# Design review: an antibody Fv against a bacterial ABM domain-containing protein

The site on this bacterial ABM domain-containing protein posed a problem of mixed chemistry. Its largely helical surface set small nonpolar side chains among lysines, glutamates and other polar groups, so a binder had to cover greasy patches while accommodating the charges beside them.

Target sequence: MIRLNVFIQVEKSCRDKVLDIARKLTECSLKEPGCVAYDIFESSTRPDVLMICETWKDADALSIHEQTAHFVSYVGKMKELSEMKLEKFNF

Starting Fv: VH: EVQLVQSGAEVKKPGESLKISCKGSGYTFTDYVVGWVRQMPGKGLEWMGIIDPFFDNERYSPSFQGQVTISADKSITTAYLQWSSLKASDTAMYYCARGLAADKSFVLALWGQGTLVTVSS VL: DIVMTQTPLSSPVTLGQPASISCRSSQSLLGLDGITYLSWLQQRPGQPPRLLIYEVSNRDSGVPDRFSGSGAGTDFTLKISRVEAEDVGVYYCMQGLIVPLTFGGGTKVEIK

A model of the two together, with the target as the first chain:
């Protein structure tokens, strides 16, 4: 399985918009057959930090996800509005 | 002005290598994927693959996997299409393309002017 | 891979008359986000492709309103209400739902 932690640092003025996009991305991603888990989290101690946690069945499932219109477009908008850092783990 | 400017026409012999370029300007380069499209003489459009310069990852059409290399240099806002050994059948027009907006990446609104590649003995 | 099938291959049209181009996809282009990922491109002779219509029916900036798109699921249509000399060229449908992006075979519009 593959685990992704996507850390998002976003200014207050853009936070609600980034959350809205991340919720839409979460909804779409959960419908993908290879998605094991997907959710958007807010830091309880750092108001400018969000995190998307993802678990994918295998590398093929993650590859399909990264090729979808909803991934490319919603991540494109989040890149425009925030700073994003990714951690990837195999398990 | 938002534009994609491609490198000039190329005349090559079979077996030679080639790297053609697509420079994006007037926008944040890393916000968009850049795609490559082939058009053989008198034929339709064929999607070859994309690169996301932010993640430095590329994806190929199955027909082009292992045939070309797609890359990008974000420091100069430039995407590349590269052959290690050209064939006569690579003779075509090659376009780069970008999405309409960061959230409409697969709506191919912005096109380069094209690079004509001619491969003949 | 999603196969895109266009008809007709050639559409000779009298100047000022309508043209209609059909595109069918091998599977629904309706995304999980409720968006239908169908675009239309125009390629004039000797020029790169130009976006006309995206998401079935939205005209790109600067596209005349004589161009209109319609359809759903797997069946789509581009209409030109009154063909002008500048409309000569090849028209392509394209799906943008998933990589690999795929194009129809093209429809040549020409003045007879």
């Amino acid at each position: 399985m593959i685990r992704l932690n996507v850390f998002i640092q976003v200014e207050k003025s853009c936070r609600d918009k980034v959350l809205d996009i991340a919720r839409k991305l979460t909804e779409c991603s959960l419908k993908e057959p290879g998605c094991v888990a997907y959710d958007i989290f807010e830091s309880s101690t750092r108001p400018d930090v969000l995190m998307i946690c993802e678990t994918w069945k295998d590398a093929d499932a993650l590859s399909i996800h990264e090729q979808t219109a909803h991934f490319v477009s919603y991540v494109g908008k989040m890149k425009e509005l925030s700073e994003m850092k990714l951690e990837k783990f195999n398990f | 002005e938002v534009q994609l400017v491609q490198s000039g026409a190329e005349v090559k012999k079979p077996g030679e290598s080639l790297k053609i370029s697509c420079k994006g300007s007037g926008y944040t380069f890393t916000d968009y994927v850049v795609g490559w499209v082939r058009q053989m003489p008198g034929k339709g459009l064929e999607w070859m693959g994309i690169i996301d310069p932010f993640f430095d990852n590329e994806r190929y059409s199955p027909s082009f996997q292992g045939q070309v290399t797609i890359s990008a240099d974000k420091s100069i806002t430039t995407a590349y299409l590269q052959w290690s050994s050209l064939k006569a059948s690579d003779t075509a027009m090659y376009y780069c393309a970008r999405g309409l907006a960061a959230d409409k990446s697969f709506v191919l609104a912005l096109w380069g002017q094209g690079t004509l590649v001619t491969v003949s003995s | 891979d999603i196969v895109m099938t266009q008809t007709p291959l050639s559409s000779p049209v009298t100047l000022g008359q309508p043209a209609s181009i059909s595109c069918r996809s091998s599977q629904s282009l309706l995304g999980l986000d409720g968006i239908t990922y169908l675009s239309w491109l125009q390629q004039r002779p000797g020029q790169p492709p130009r976006l006309l219509i995206y998401e079935v029916s939205n005209r790109d900036s600067g596209v005349p309103d004589r161009f209109s798109g319609s359809g759903a699921g797997t069946d789509f249509t581009l209409k030109i209400s009154r063909v002008e000399a500048e409309d000569v060229g090849v028209y392509y449908c394209m799906q943008g739902l998933i990589v690999p992006l795929t194009f129809g075979g093209g429809t040549k519009v020409e003045i007879k």

All structures and outcomes here were computed predictions, and none was measured. Numbering runs sequentially along each chain rather than following an antibody scheme. Each candidate was made from the current lead, initially the starting Fv, and replaced it only if predicted to be better.

## 1. Heavy-chain R59Q and D103G, light-chain D33Y

Relative to the current lead, these three substitutions made a poorer predicted binder. Heavy-chain R59 had rested against target Q67, heavy-chain D103 had contacted target S73 and K77, and light-chain D33 had hydrogen-bonded to target Y74. The candidate could not be placed reliably, and no single substitution could be blamed.

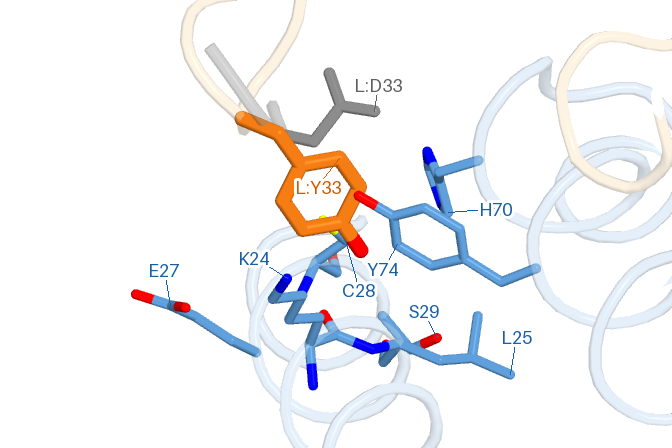
Light-chain D33Y is overlaid on the earlier pose, with the old side chain gray, the new one orange and target residues, including C28, H70 and Y74, blue. Throughout, dashed lines are the polar contacts of just the one model drawn; a bond that most other predictions lack is treated as absent in the text.

## 2. Light-chain L32Q

Given light-chain L32Q, the candidate was expected to fall short of the current lead. The leucine had packed against target C28 and K31, its backbone hydrogen-bonding to K31. No dependable complex emerged, but a polar amide plausibly suited that packing less well.

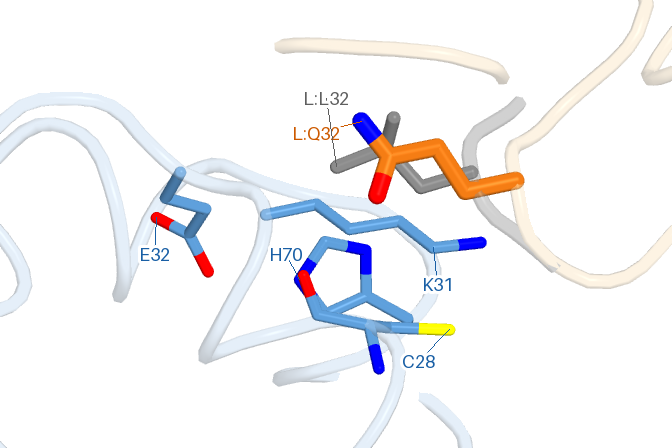
Light-chain L32Q is shown with target C28, K31, E32 and H70.

## 3. Heavy-chain R59N

The Fv bearing heavy-chain R59N was predicted to bind less tightly than the current lead. Arginine had lain against target Q67. Asparagine may have lacked the reach or the charge for this spot, although its placement was uncertain.

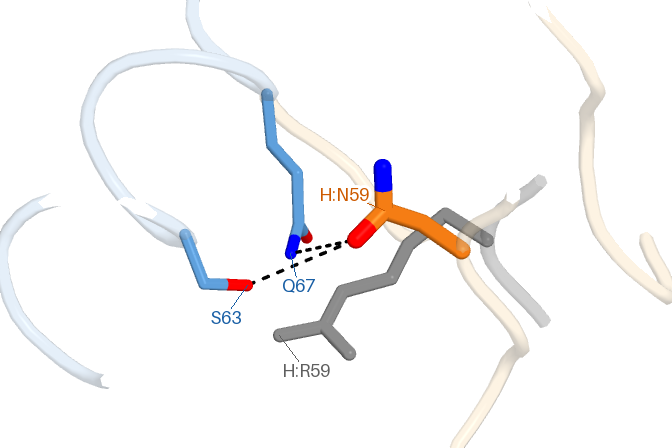
Heavy-chain R59N is shown with target S63 and Q67.

## 4. Heavy-chain R59Q, light-chain L32Y and G96L

The computed effect of these substitutions was to weaken binding. They altered heavy-chain R59, beside target Q67, and light-chain L32, against target C28 and K31, while adding bulk where light-chain G96 had grazed target A69. Crowding was possible, but there was no trustworthy structure to show it.

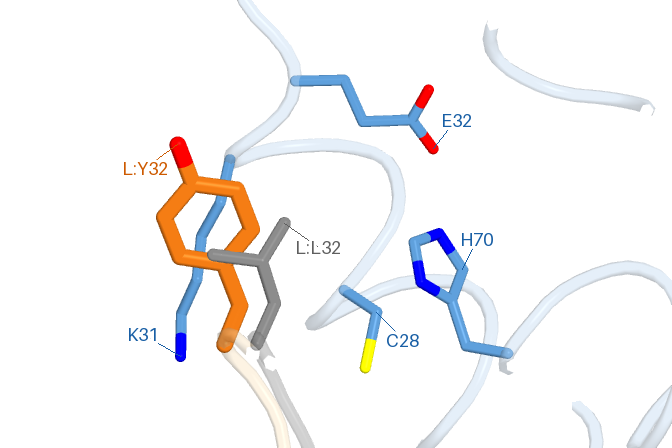
Light-chain L32Y is overlaid on the earlier pose, with target C28 and K31.

## 5. Heavy-chain D31Y and S105R

This double variant engaged the target less strongly than the current lead in the prediction. Heavy-chain D31 had sat near the like-charged target E80, and heavy-chain S105 had contacted target V72 and S73. A bulky arginine might have outweighed any relief from repulsion, but the binding geometry remained unresolved.

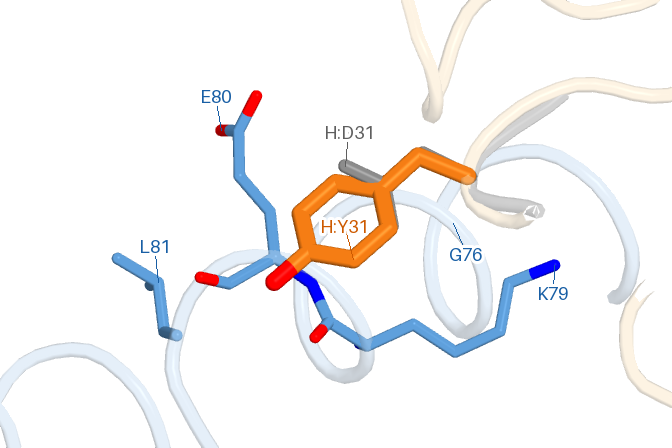
Heavy-chain D31Y is overlaid on the earlier pose, with target K79 and E80.

## 6. Heavy-chain D103S

The takeaway for heavy-chain D103S was that predicted binding deteriorated. Aspartate had packed against target K77 and hydrogen-bonded through its backbone to target S73. Serine could in principle keep that bond, so losing the negative charge beside the lysine seemed the likelier cause, though the new complex was too uncertain to tell.

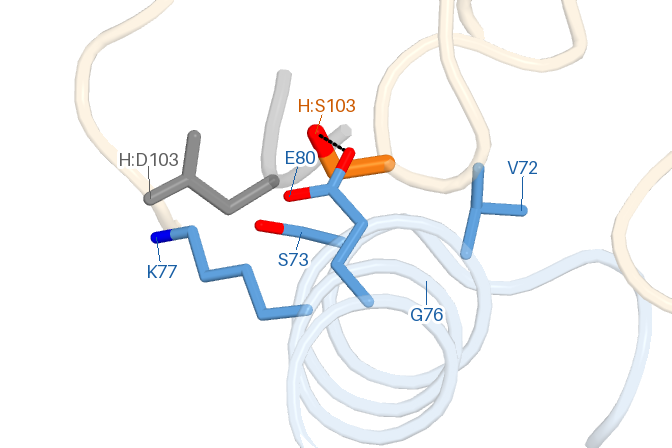
Heavy-chain D103S is shown with target S73 and K77.

## 7. Light-chain D33V

Compared with the current lead, light-chain D33V gave a poorer predicted binder. The aspartate had hydrogen-bonded to target Y74. Valine's side chain cannot do so, which offered a reasonable explanation even without a reliable model of the complex.

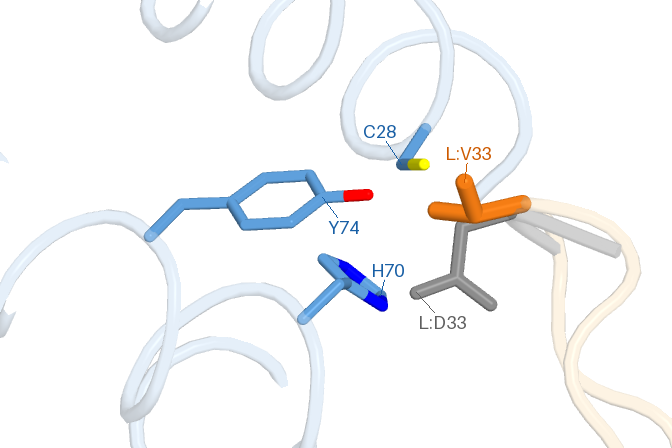
Light-chain D33V is overlaid on the earlier pose, with target C28, H70 and Y74.

## 8. Heavy-chain D103T and F106V, light-chain G96W

With these substitutions, the candidate was expected to trail the current lead. It lost the acid beside target K77 and the ring covering target A69 and V72, and gained a tryptophan where glycine had skimmed A69. Any of these could have hurt, and no clear binding arrangement was found.

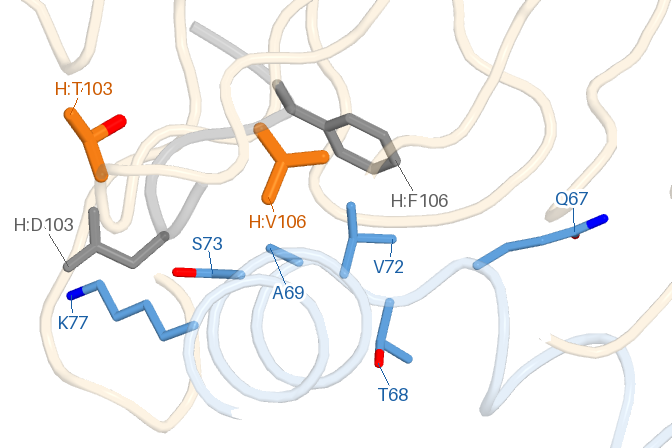
Heavy-chain F106V and D103T are shown with target A69, V72, S73 and K77.

## 9. Heavy-chain F55V and A102N, light-chain L32V

The Fv carrying this trio was modelled as binding less tightly than the current lead. The valines shortened side chains that had reached target V75 (heavy-chain F55) and target C28 and K31 (light-chain L32). Asparagine enlarged one that had nestled against target G76 and E80. Their new contacts and separate effects were undetermined.

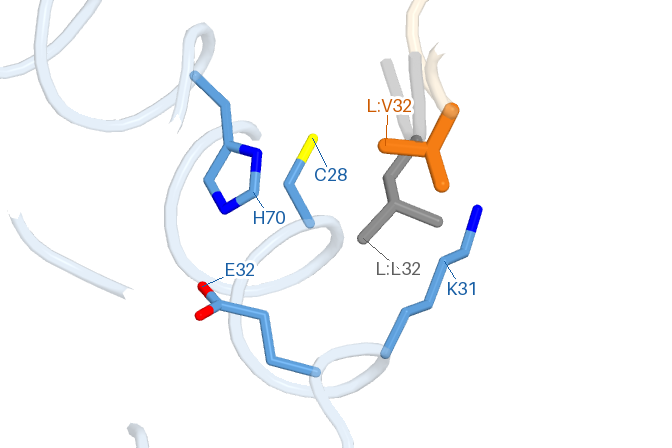
Light-chain L32V is shown with target C28 and K31.

## 10. Heavy-chain D31H

What heavy-chain D31H did to predicted binding was strengthen it greatly, and this candidate became the current lead. The CDR-H1 aspartate had pressed a negative charge against target E80. Histidine packed against target K79 and E80 and hydrogen-bonded to the K79 backbone, probably trading repulsion for a favorable fit. Elsewhere, heavy-chain A102 gained packing with target K77 and light-chain D33 with target Y74, while heavy-chain R59 eased away from target Q67.

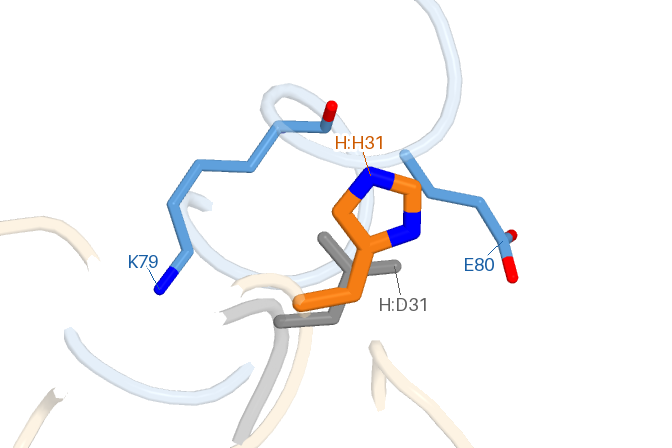
Heavy-chain D31H is shown with target K79 and E80.

## 11. Heavy-chain Y32D, light-chain G96V

This variant was predicted to engage the target far less strongly than the current lead. Heavy-chain Y32 had only brushed target E80, as light-chain G96 had target A69. No credible pose resulted. With so little contact to lose, a new acid near E80 or added bulk at the glycine seemed the likelier problem.

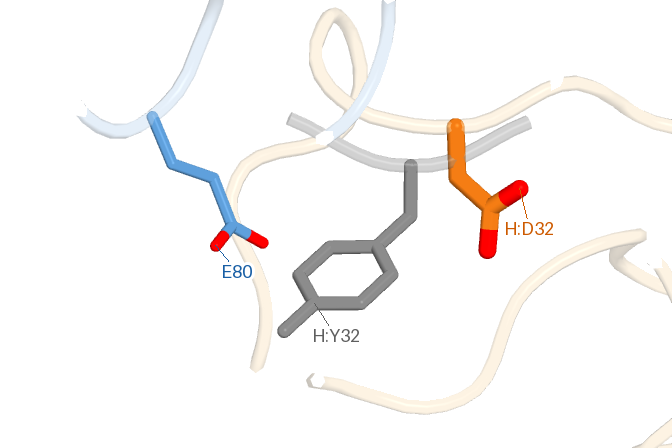
Heavy-chain Y32D is shown with target E80.

## 12. Heavy-chain F54E

For heavy-chain F54E, the verdict was that computed binding declined. Glutamate packed against target K79, as phenylalanine had, but formed no salt bridge with it, and neighboring heavy-chain F55 lost its packing with target V75. The ring may have supported this part of CDR-H2 better than a flexible acid did.

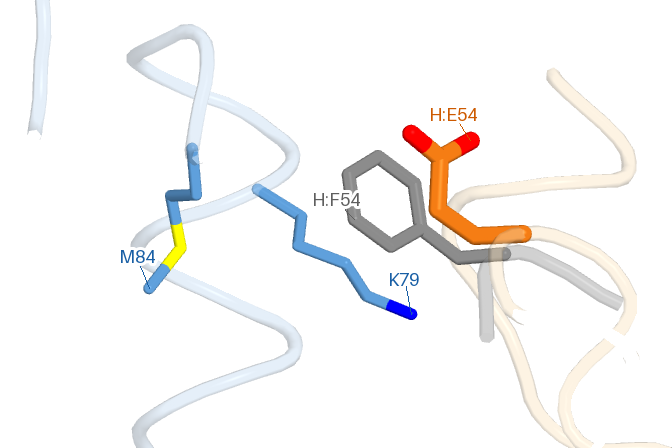
Heavy-chain F54E is shown with target K79 and M84.

## 13. Heavy-chain R59D and K104T, light-chain L97I

Relative to the current lead, these substitutions made a far poorer predicted binder. Heavy-chain R59 had lightly touched target E66 and Q67, heavy-chain K104 had grazed target S73, and light-chain L97 had shared a backbone hydrogen bond with target A69. Charge reversal near E66 was one suspect, but it was not tested alone and the complex was poorly defined.

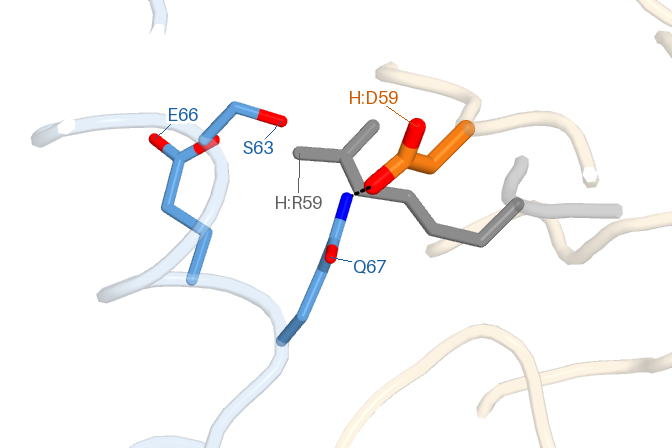
Heavy-chain R59D is shown with target S63, E66 and Q67.

## 14. Heavy-chain F54Q and F106Q, light-chain I98Y

Given these substitutions, the candidate was expected to fall far short of the current lead. Heavy-chain F54 had covered target K79, heavy-chain F106 target A69 and V72, and light-chain I98 target Q67 and T68. Disturbing all three patches probably cost nonpolar packing, though the prediction settled on no convincing arrangement.

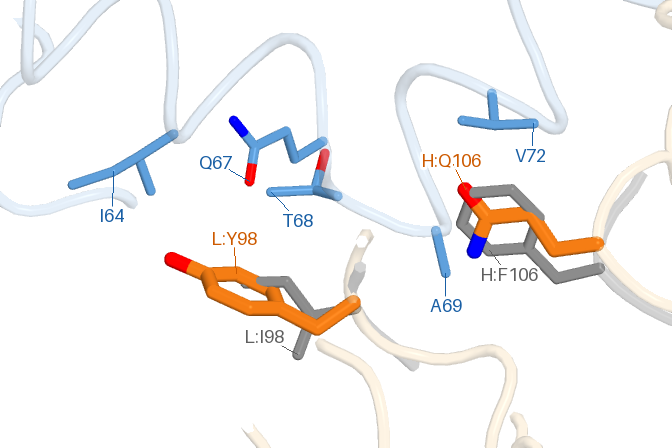
Heavy-chain F106Q and light-chain I98Y are shown with target Q67, T68, A69 and V72.

## 15. Heavy-chain R59T

The Fv bearing heavy-chain R59T was predicted to hold the target less tightly than the current lead. Arginine had made glancing contact with target E66 and Q67, whereas threonine grazed only Q67. Such faint contacts explained little, although attraction to E66 may have been lost.

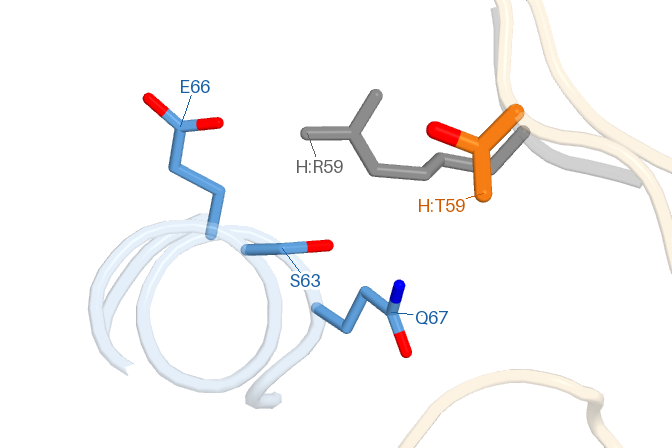
Heavy-chain R59T is shown with target S63, E66 and Q67.

## 16. Heavy-chain F54Y and A102S, light-chain V99L

Together these substitutions strengthened predicted binding, and all three were carried forward. Heavy-chain Y54 kept a ring against target K79 and added a hydrogen bond to the backbone of target M84. In CDR-H3, heavy-chain S102 hydrogen-bonded to target E80, where alanine had packed against K77 and E80.

Light-chain L99 preserved valine's packing and backbone hydrogen bond with target Q67, and heavy-chain R59 gained packing with target E66. The two new hydroxyls were plausible contributors, but neither was tested alone.

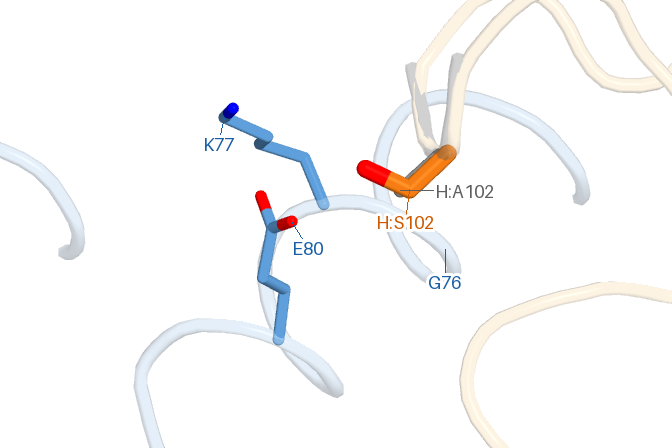
Heavy-chain A102S is shown with target G76, K77 and E80.

## 17. Heavy-chain Y32I, light-chain G31D

This variant was predicted to engage the target more strongly than the current lead, and replaced it. Light-chain G31, in CDR-L1, had made no consistent contact, whereas aspartate packed against target H70 and hydrogen-bonded to both its side chain and backbone. Heavy-chain Y32 had brushed target K79, and isoleucine found no lasting partner.

Heavy-chain R59 exchanged its packing with target E66 for contacts with target S63 and Q67. Heavy-chain T30 lost its hydrogen bond to target K79, and heavy-chain V33 its packing with target V72. The H70 bonds could explain the gain, although the two substitutions were never separated.

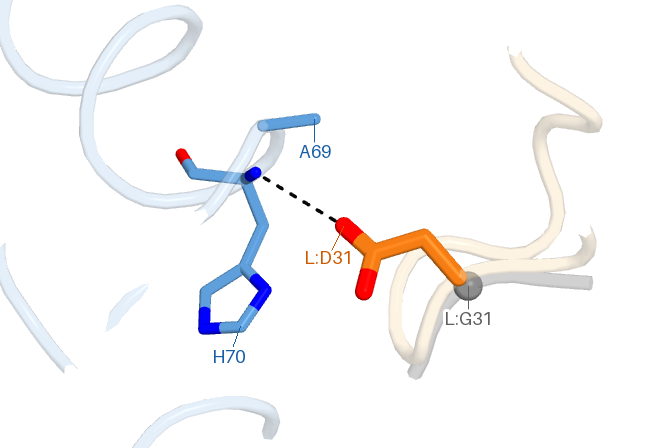
Light-chain G31D is shown with target A69 and H70.

## The resulting design and the target's preferences

Candidate 17 was the best overall, predicted to bind far better than the starting Fv through a confidently modelled interface. It carried heavy-chain D31H, Y32I, F54Y and A102S, with light-chain G31D and V99L.

Final Fv: VH: EVQLVQSGAEVKKPGESLKISCKGSGYTFTHIVVGWVRQMPGKGLEWMGIIDPYFDNERYSPSFQGQVTISADKSITTAYLQWSSLKASDTAMYYCARGLASDKSFVLALWGQGTLVTVSS VL: DIVMTQTPLSSPVTLGQPASISCRSSQSLLDLDGITYLSWLQQRPGQPPRLLIYEVSNRDSGVPDRFSGSGAGTDFTLKISRVEAEDVGVYYCMQGLILPLTFGGGTKVEIK

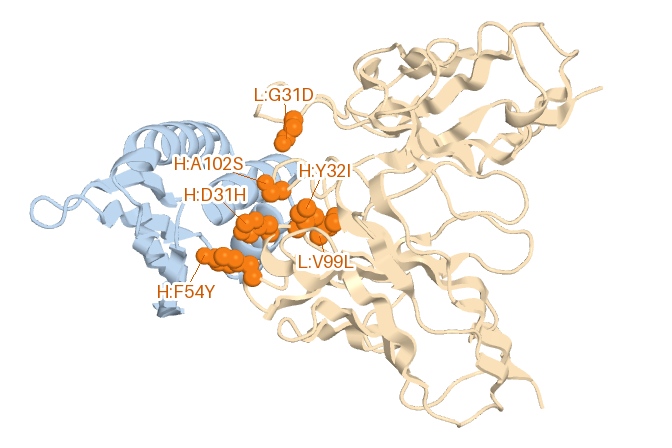
The whole final complex is shown with the target pale blue, the binder pale orange and the side chains that differ from the start as orange spheres.

The predictions favored substantial aromatic or nonpolar side chains at the packing sites: heavy-chain Y54 on target K79, heavy-chain F55 on target V75 and L86, heavy-chain F106 on target A69 and V72, and light-chain L32 on target C28 and K31. Light-chain residues 97 to 99 held target Q67 to A69 through packing and backbone hydrogen bonds. Of these positions, only heavy-chain 54 and light-chain 32 were varied alone.

They also favored matched polar partners. In the final model, heavy-chain D52, R59 and D103 formed salt bridges with target K79, E66 and K77, respectively. Light-chain D31 and D33 met target H70 and Y74, while heavy-chain H31 and S102 faced target E80.

Above all, the predictions favored histidine over an acid at heavy-chain 31, beside target E80. They argued against shortening heavy-chain R59, removing the acids at heavy-chain 103 or light-chain 33, and putting flexible polar side chains at heavy-chain 54 or light-chain 32.